Interviewer: The target is a feruloyl esterase from Corynebacterium: MHLPKDYSPQQKWPVVLAFHGWKEQAEAIEDYTQLNAAQAIMVYPQGVEGAWAPAPYATTSGAEDVEFVTNIVDSVRATYAVDDSRIHAVGMSNGGGFAVYLSCQIPETFNSVASISAAYYDKIHESCADTGVGRLDIHGTNDPVVSYYGGKRHETGYRSVDEILKRDQVRNGCQPDVEAVRLSSTSLRMRWLGCDSPLVHIRIGGGSHVWPGGTYDHSEELPPGFATDAVLDFFGIPGRPAGTSDSADALN

The starting minibinder is: MSLAAELAALGFRYERELTPDGELIVYIYGKGRVSPDEAEEVRRVVERELSKRRIRFRIIFVKE

In silico complex, binder last:
Amino acid sequence: MHLPKDYSPQQKWPVVLAFHGWKEQAEAIEDYTQLNAAQAIMVYPQGVEGAWAPAPYATTSGAEDVEFVTNIVDSVRATYAVDDSRIHAVGMSNGGGFAVYLSCQIPETFNSVASISAAYYDKIHESCADTGVGRLDIHGTNDPVVSYYGGKRHETGYRSVDEILKRDQVRNGCQPDVEAVRLSSTSLRMRWLGCDSPLVHIRIGGGSHVWPGGTYDHSEELPPGFATDAVLDFFGIPGRPAGTSDSADALN
Amino acid sequence: MSLAAELAALGFRYERELTPDGELIVYIYGKGRVSPDEAEEVRRVVERELSKRRIRFRIIFVKE
Repeated sequence: MHLPKDYSPQQKWPVVLAFHGWKEQAEAIEDYTQLNAAQAIMVYPQGVEGAWAPAPYATTSGAEDVEFVTNIVDSVRATYAVDDSRIHAVGMSNGGGFAVYLSCQIPETFNSVASISAAYYDKIHESCADTGVGRLDIHGTNDPVVSYYGGKRHETGYRSVDEILKRDQVRNGCQPDVEAVRLSSTSLRMRWLGCDSPLVHIRIGGGSHVWPGGTYDHSEELPPGFATDAVLDFFGIPGRPAGTSDSADALN
Repeated sequence: MSLAAELAALGFRYERELTPDGELIVYIYGKGRVSPDEAEEVRRVVERELSKRRIRFRIIFVKE
């Protein structure tokens, strides 16, 4: 867990839980996102054996991992000055799918969730609540690990980004209208209009299986902090200054 | 005649993307703002070409 540098119990703070990918330690997503610069209480949970249910390789059940997250949130609320209306989840790959799963299973806990290069295994939306939750999806079109267009891994199907966005559009009460803006030579932001809860997709043309603009993004096509800035802006959290003309503040 | 040539005559470029369920997404580029009349003209051109082949599609105008 990481407190913002100016933490004070005299104001209430947003909370962001960040979920690592498969076979990773929590420190990986803490490192490559640089989310600790955010003006938020940051939590980096560790999945059992480096995984999150309901992915096919997870050794826990969905209920066990949801309970784990609930216990984390309760502990943070009991210890720190939390703004209960600004609790967010974000994740990479397996952790991105899990962030979406949390929005389905405990929608009242989260204001919004973000998924980066996410693996949308079919069970992610099993018994999904109808209550809309703010949704950001960021994914590269050339991801060789988790295809933008869906596929099969570990004998298990996973859904395309487009299929998930169509589900989110219905769930969040959006009109079919989309505002699309070019963020860079390779990236487009699509924002659905008329939503009861916001829906945004950032499409990284030619992007691979990385946190875009993160420490391990070796492409020179995106500025440092690209996805981190987009996530924090979507959550309404002041955070990473400088170094990006592509910050979500510039996209309004 | 090609869709690319018709859109270029209107001052636009495009990219397309086939979804797994057989819908074609047509991303239209080339202008920062697109007037309602320009958008309607583009929609007519795309619909004419793609409806002849009974292709399901949707259009996204990209602001550059």

Designer: Every structure and binding effect here is a computed estimate, not a measurement.

Interviewer: Up, down or flat: how does the candidate with P20Q and Y29K affect binding?

Designer: Down, in the prediction. These mutations alter a loop and the second strand, but neither version docks reliably, so contacts cannot explain it.

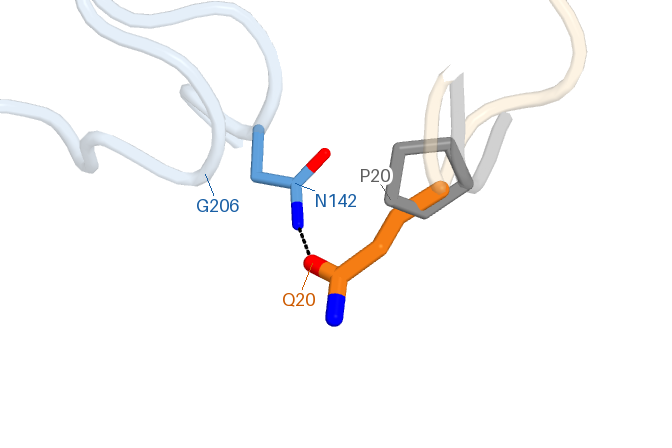
P20Q near target N142 and G206, with the old binder overlaid on the new pose (old side chain gray, new orange, target blue). Here and below, any dashes link polar atoms that lie close in one sampled model; the text goes by what most predictions agree on, which may be fewer bonds.

Interviewer: Would the strand mutations E23D, R58E and I60V compromise the hold?

Designer: Yes, the predicted hold weakens. They shorten two side chains and reverse a charge, but the pose remains too uncertain to interpret.

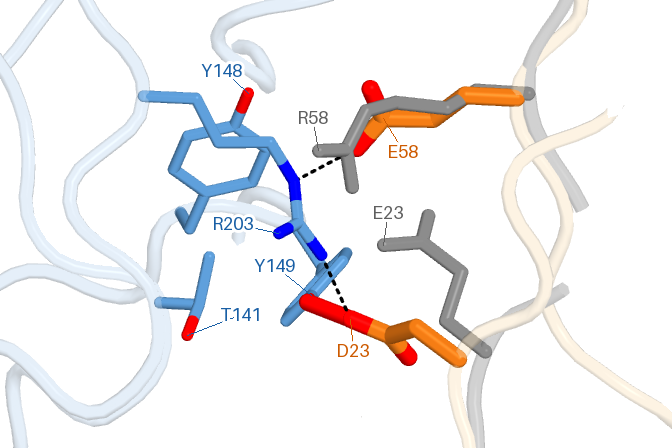
E23D and R58E near target T141, Y148, Y149 and R203, with the old binder overlaid on the new pose.

Interviewer: Does E47R reduce the hold?

Designer: No, the modelled hold becomes firmer, and this becomes the parent sequence. The binder now adopts a defined pose, yet R47, in its second helix, makes no lasting target contact. The benefit may be indirect.

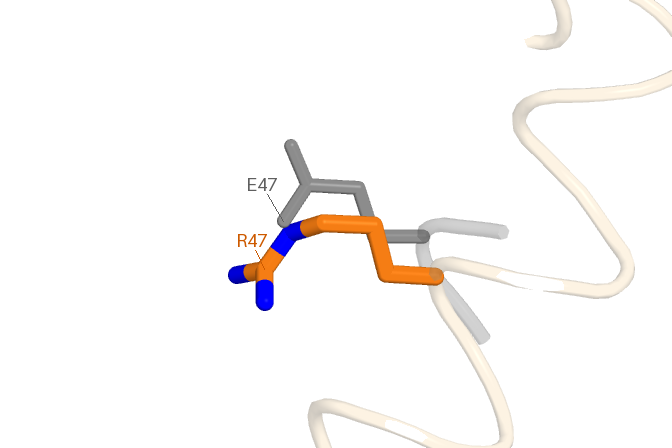
E47R, with no target residue close enough to draw.

Interviewer: Is E17Q predicted to bind more strongly?

Designer: No, more weakly. In the binder's first strand, E17 packs against and hydrogen-bonds to target Y149, and forms a salt bridge with target R203. Glutamine is similar in size but neutral, and the pose becomes uncertain, suggesting the charge matters.

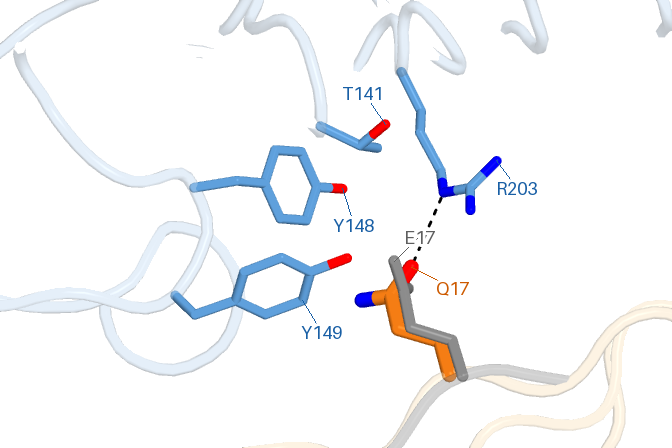
E17Q near target T141, Y148, Y149 and R203.

Interviewer: Which way does binding go with Y29F and K63R?

Designer: Sharply up in the prediction, so both enter the parent sequence. Y29 rests against target R182; F29, lacking the hydroxyl, also packs against the target's hydrophobic L188. R63, in the binder's tail, keeps the backbone hydrogen bonds to target A180 and R182, and trades packing on V181 for a salt bridge with E179. Binder V62 picks up V181. Either mutation could drive the gain.

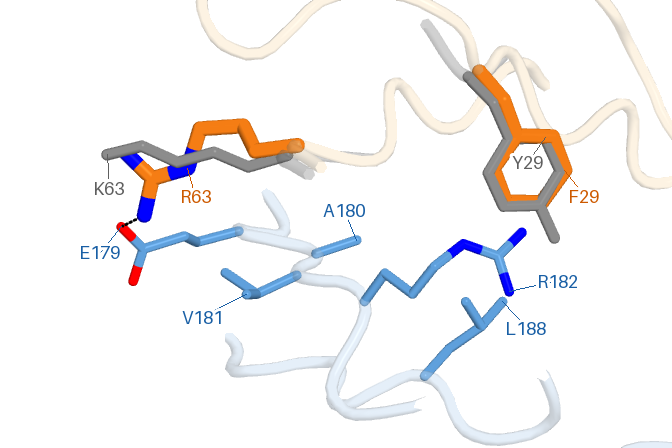
K63R and Y29F near target E179, A180, V181, R182 and L188.

Interviewer: Would E17S, P20N and E64D loosen the grip?

Designer: Yes, the predicted loss is large. In the parent sequence, P20 packs against target Y149 and S160, and E64 pairs with target R182. The candidate has no dependable pose. Serine removes E17's charge, asparagine lacks proline's rigidity and aspartate has less reach, so each could contribute.

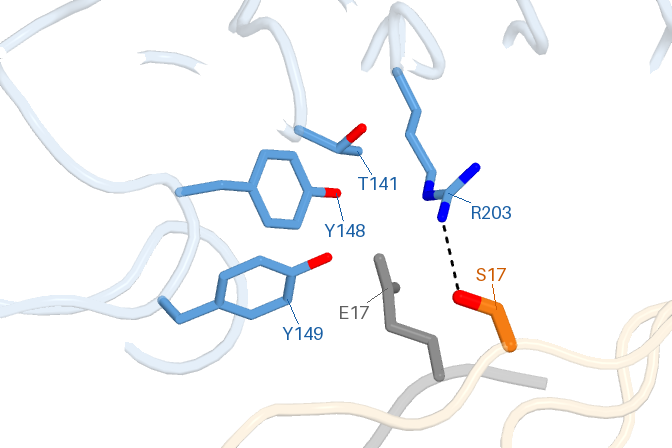
E17S near target T141, Y148, Y149 and R203.

Interviewer: Do Y27W and R58H weaken the hold?

Designer: Yes, greatly, according to the model. Binder Y27 lies against target L188 and R203, while R58 forms a salt bridge with target D162, despite sitting near positive K166. The pose becomes unreliable. Tryptophan may be too bulky, and the shorter, mostly neutral histidine may replace arginine poorly.

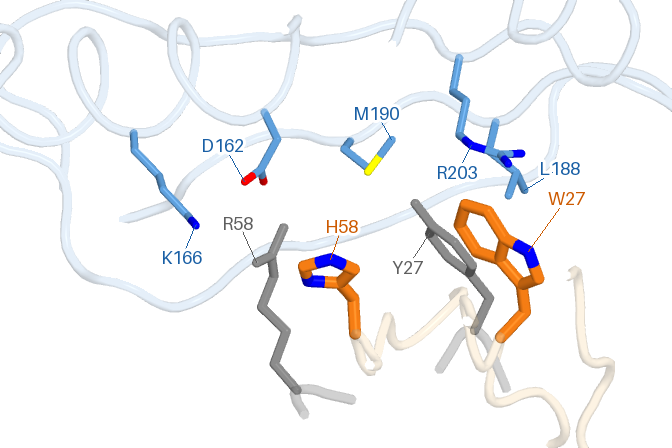
Y27W and R58H near target D162, K166, L188, M190 and R203.

Interviewer: Do P20R, R63W and E64R give stronger binding?

Designer: No, it is predicted to be weaker. R20 swaps proline's packing for a salt bridge with target E163 and a hydrogen bond to the backbone of Y158. But W63 packs against target E179 instead of pairing charges, R64 replaces its salt bridge to target R182 with a backbone hydrogen bond, and binder V62 slips off R182. Losses in the tail may outweigh the new contacts.

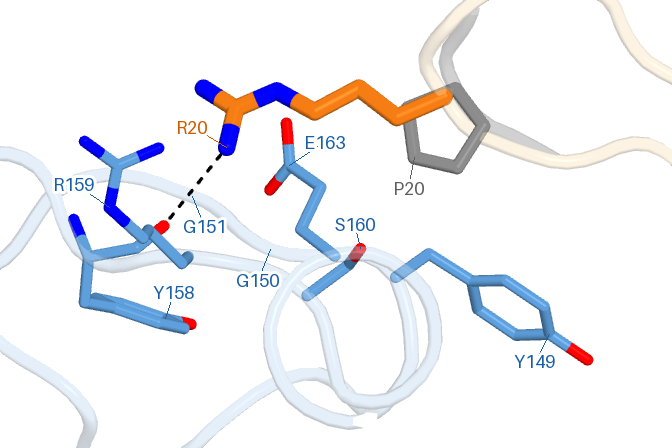
P20R near target Y149, G150, G151, Y158, R159, S160 and E163.

Interviewer: Up, down or flat for E23V, R58N and R63K?

Designer: Far down in the prediction, with no settled pose. Binder E23 and R58 pair with K166 and D162, respectively, on a target helix, though each also lies near a like charge. Neutral replacements cannot form those bridges, which plausibly costs more than returning to lysine at 63.

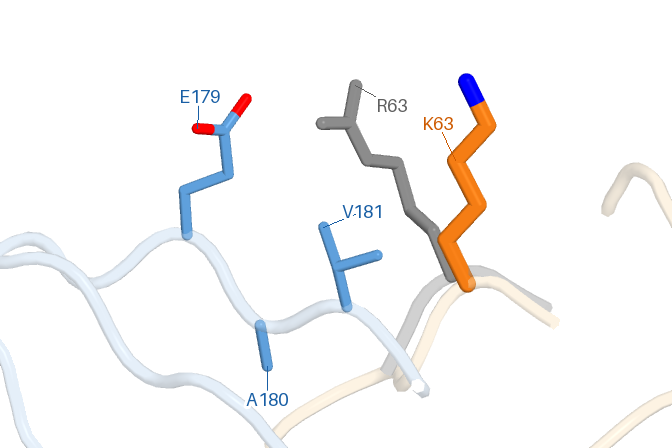
R63K near target E179, A180 and V181.

Interviewer: Would E23Q, Y27E and V62I compromise binding?

Designer: Yes, severely, the model suggests. Q23 lacks the charge that pairs with target K166, and E27 removes the ring beside target L188. Isoleucine may crowd V62's place against target A180, V181, R182 and L188. With the pose unresolved, these explanations are tentative.

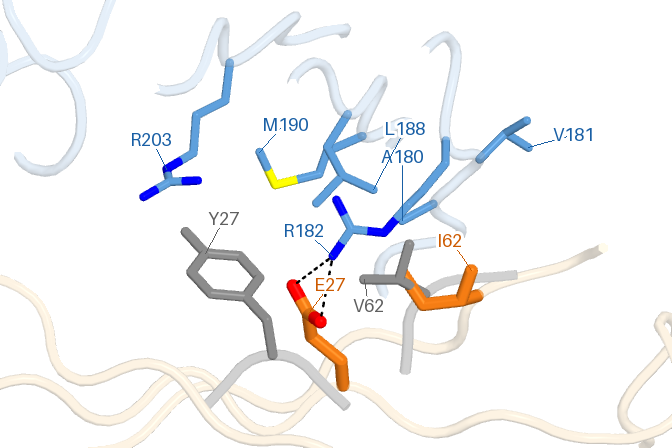
V62I and Y27E near target A180, V181, R182, L188, M190 and R203.

Interviewer: Is the hold reduced by F29L, F61D and R63G?

Designer: Yes, the computed hold falls steeply. L29 loses the ring's contacts with target R182 and L188. G63 retains the backbone hydrogen bonds but cannot bridge to target E179, and binder V62 loses R182. Position 61 only grazes target A180 either way, though aspartate might destabilize the binder's third strand.

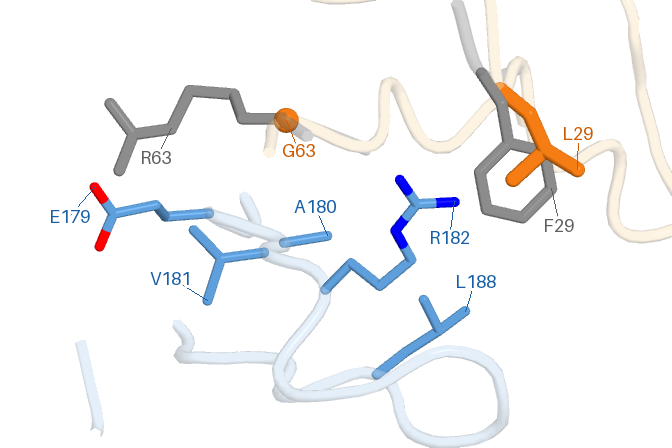
R63G and F29L near target E179, A180, V181, R182 and L188.

Interviewer: Does E17Q strengthen binding in the current parent sequence?

Designer: No, it is again predicted to weaken it. This time the pose survives, and Q17 still packs against target Y149. However, the hydrogen bond to Y149 disappears, and the R203 salt bridge becomes a hydrogen bond. The carboxylate seems better suited to both partners.

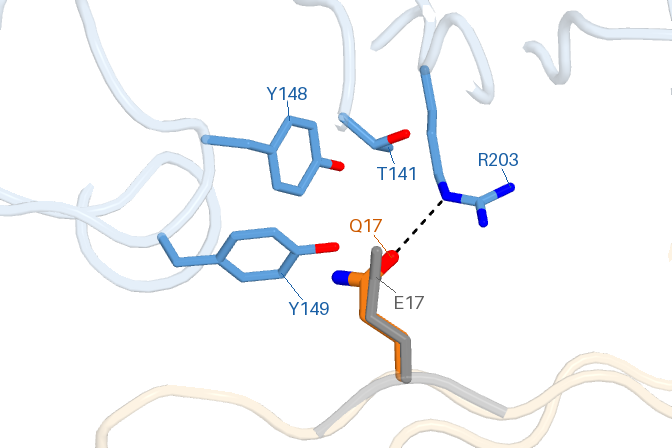
E17Q near target T141, Y148, Y149 and R203.

Interviewer: Which direction does V62N take binding?

Designer: Steeply down in the model. Valine nestles against target A180, V181, R182 and L188, whereas asparagine leaves no reliable pose. A polar amide probably pays for shedding water without finding suitable partners there.

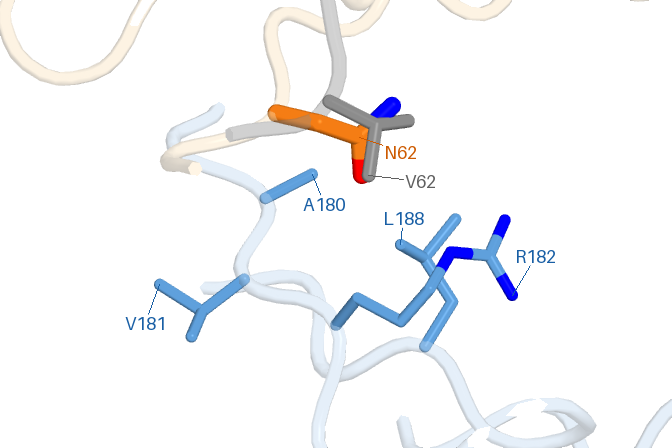
V62N near target A180, V181, R182 and L188.

Interviewer: Would Y14H, R16E and L24V compromise the hold?

Designer: Unlikely; the predicted hold tightens, and all three join the parent sequence. None of these strand positions consistently touches the target before or after, so contacts do not explain the improvement.

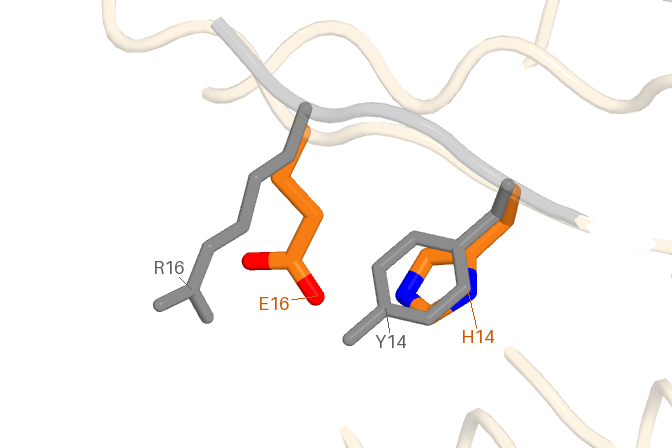
Y14H and R16E, with no target residue close enough to draw.

Interviewer: Does F57Y lessen the hold?

Designer: No, the predicted hold is about the same, and the parent sequence keeps F57. Neither ring at this third-strand position engages the target steadily, so the added hydroxyl probably has little to do.

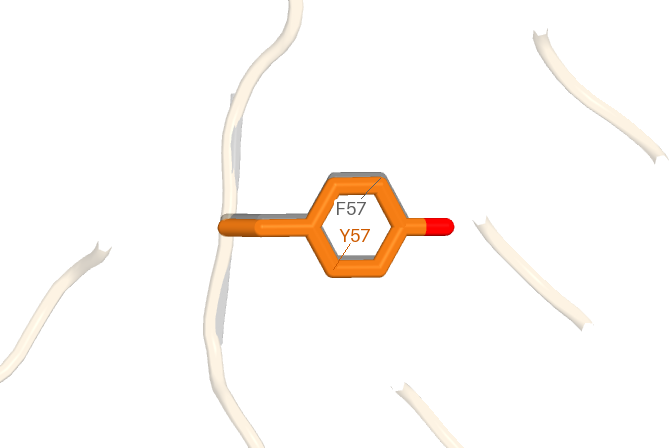
F57Y, with no target residue close enough to draw.

Interviewer: Are E17T and T19R predicted to strengthen binding?

Designer: No, binding appears much weaker, and the pose becomes uncertain. Threonine cannot supply E17's salt bridge to target R203. Binder T19 packs against target D162; arginine offers an opposite charge but may be too large, or simply fail to offset the change at 17.

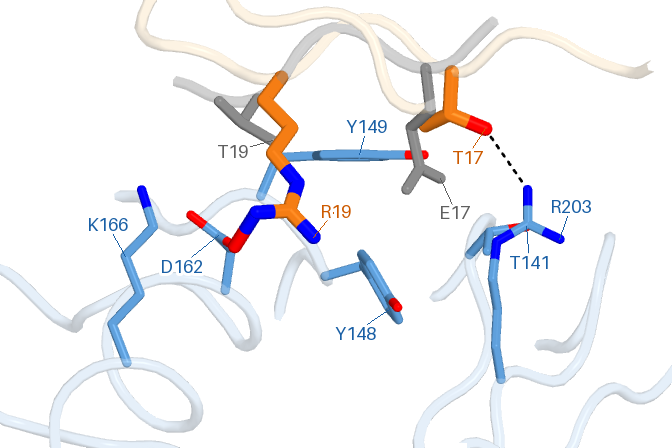
E17T and T19R near target T141, Y148, Y149, D162, K166 and R203.

Interviewer: Which design is best overall?

Designer: The one carrying Y14H, R16E, L24V, Y29F, E47R and K63R, with a confident modelled interface and far better predicted binding than the start: MSLAAELAALGFRHEEELTPDGEVIVYIFGKGRVSPDEAEEVRRVVRRELSKRRIRFRIIFVRE

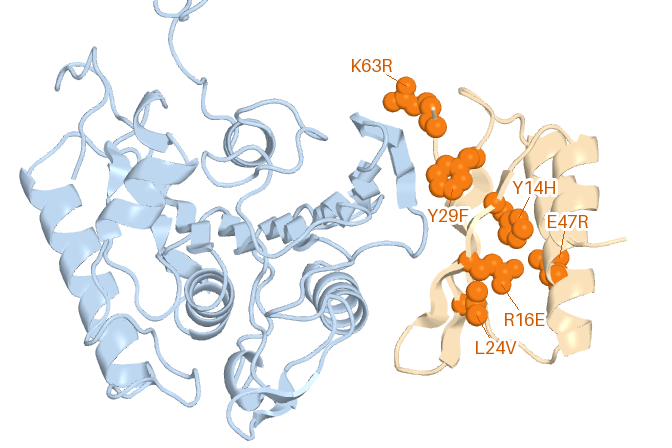
The final complex, with the target pale blue, the binder pale orange and mutated side chains as orange spheres.

Interviewer: What does this target want from a binder?

Designer: The predictions favor glutamate at binder position 17, meeting target Y149 and R203, and a compact hydrophobic valine at 62, against target A180 through R182 and L188. Single mutations support both.

Evidence elsewhere comes from combined mutations and modelled contacts. It favors binder Y27 against target L188, M190 and R203, F29 against R182 and L188, and P20 against Y149 and S160. At the target helix, binder T19 and R58 meet D162, while D21 and E23 pair with K166. In the tail, E64 pairs with target R182, and R63 bonds through its backbone to A180 and R182, although its E179 bridge is absent from the final model.

The predictions argue against neutralizing position 17 or making 62 polar and, less directly, against removing the rings at 27 and 29 or the charges at 23, 58 and 64.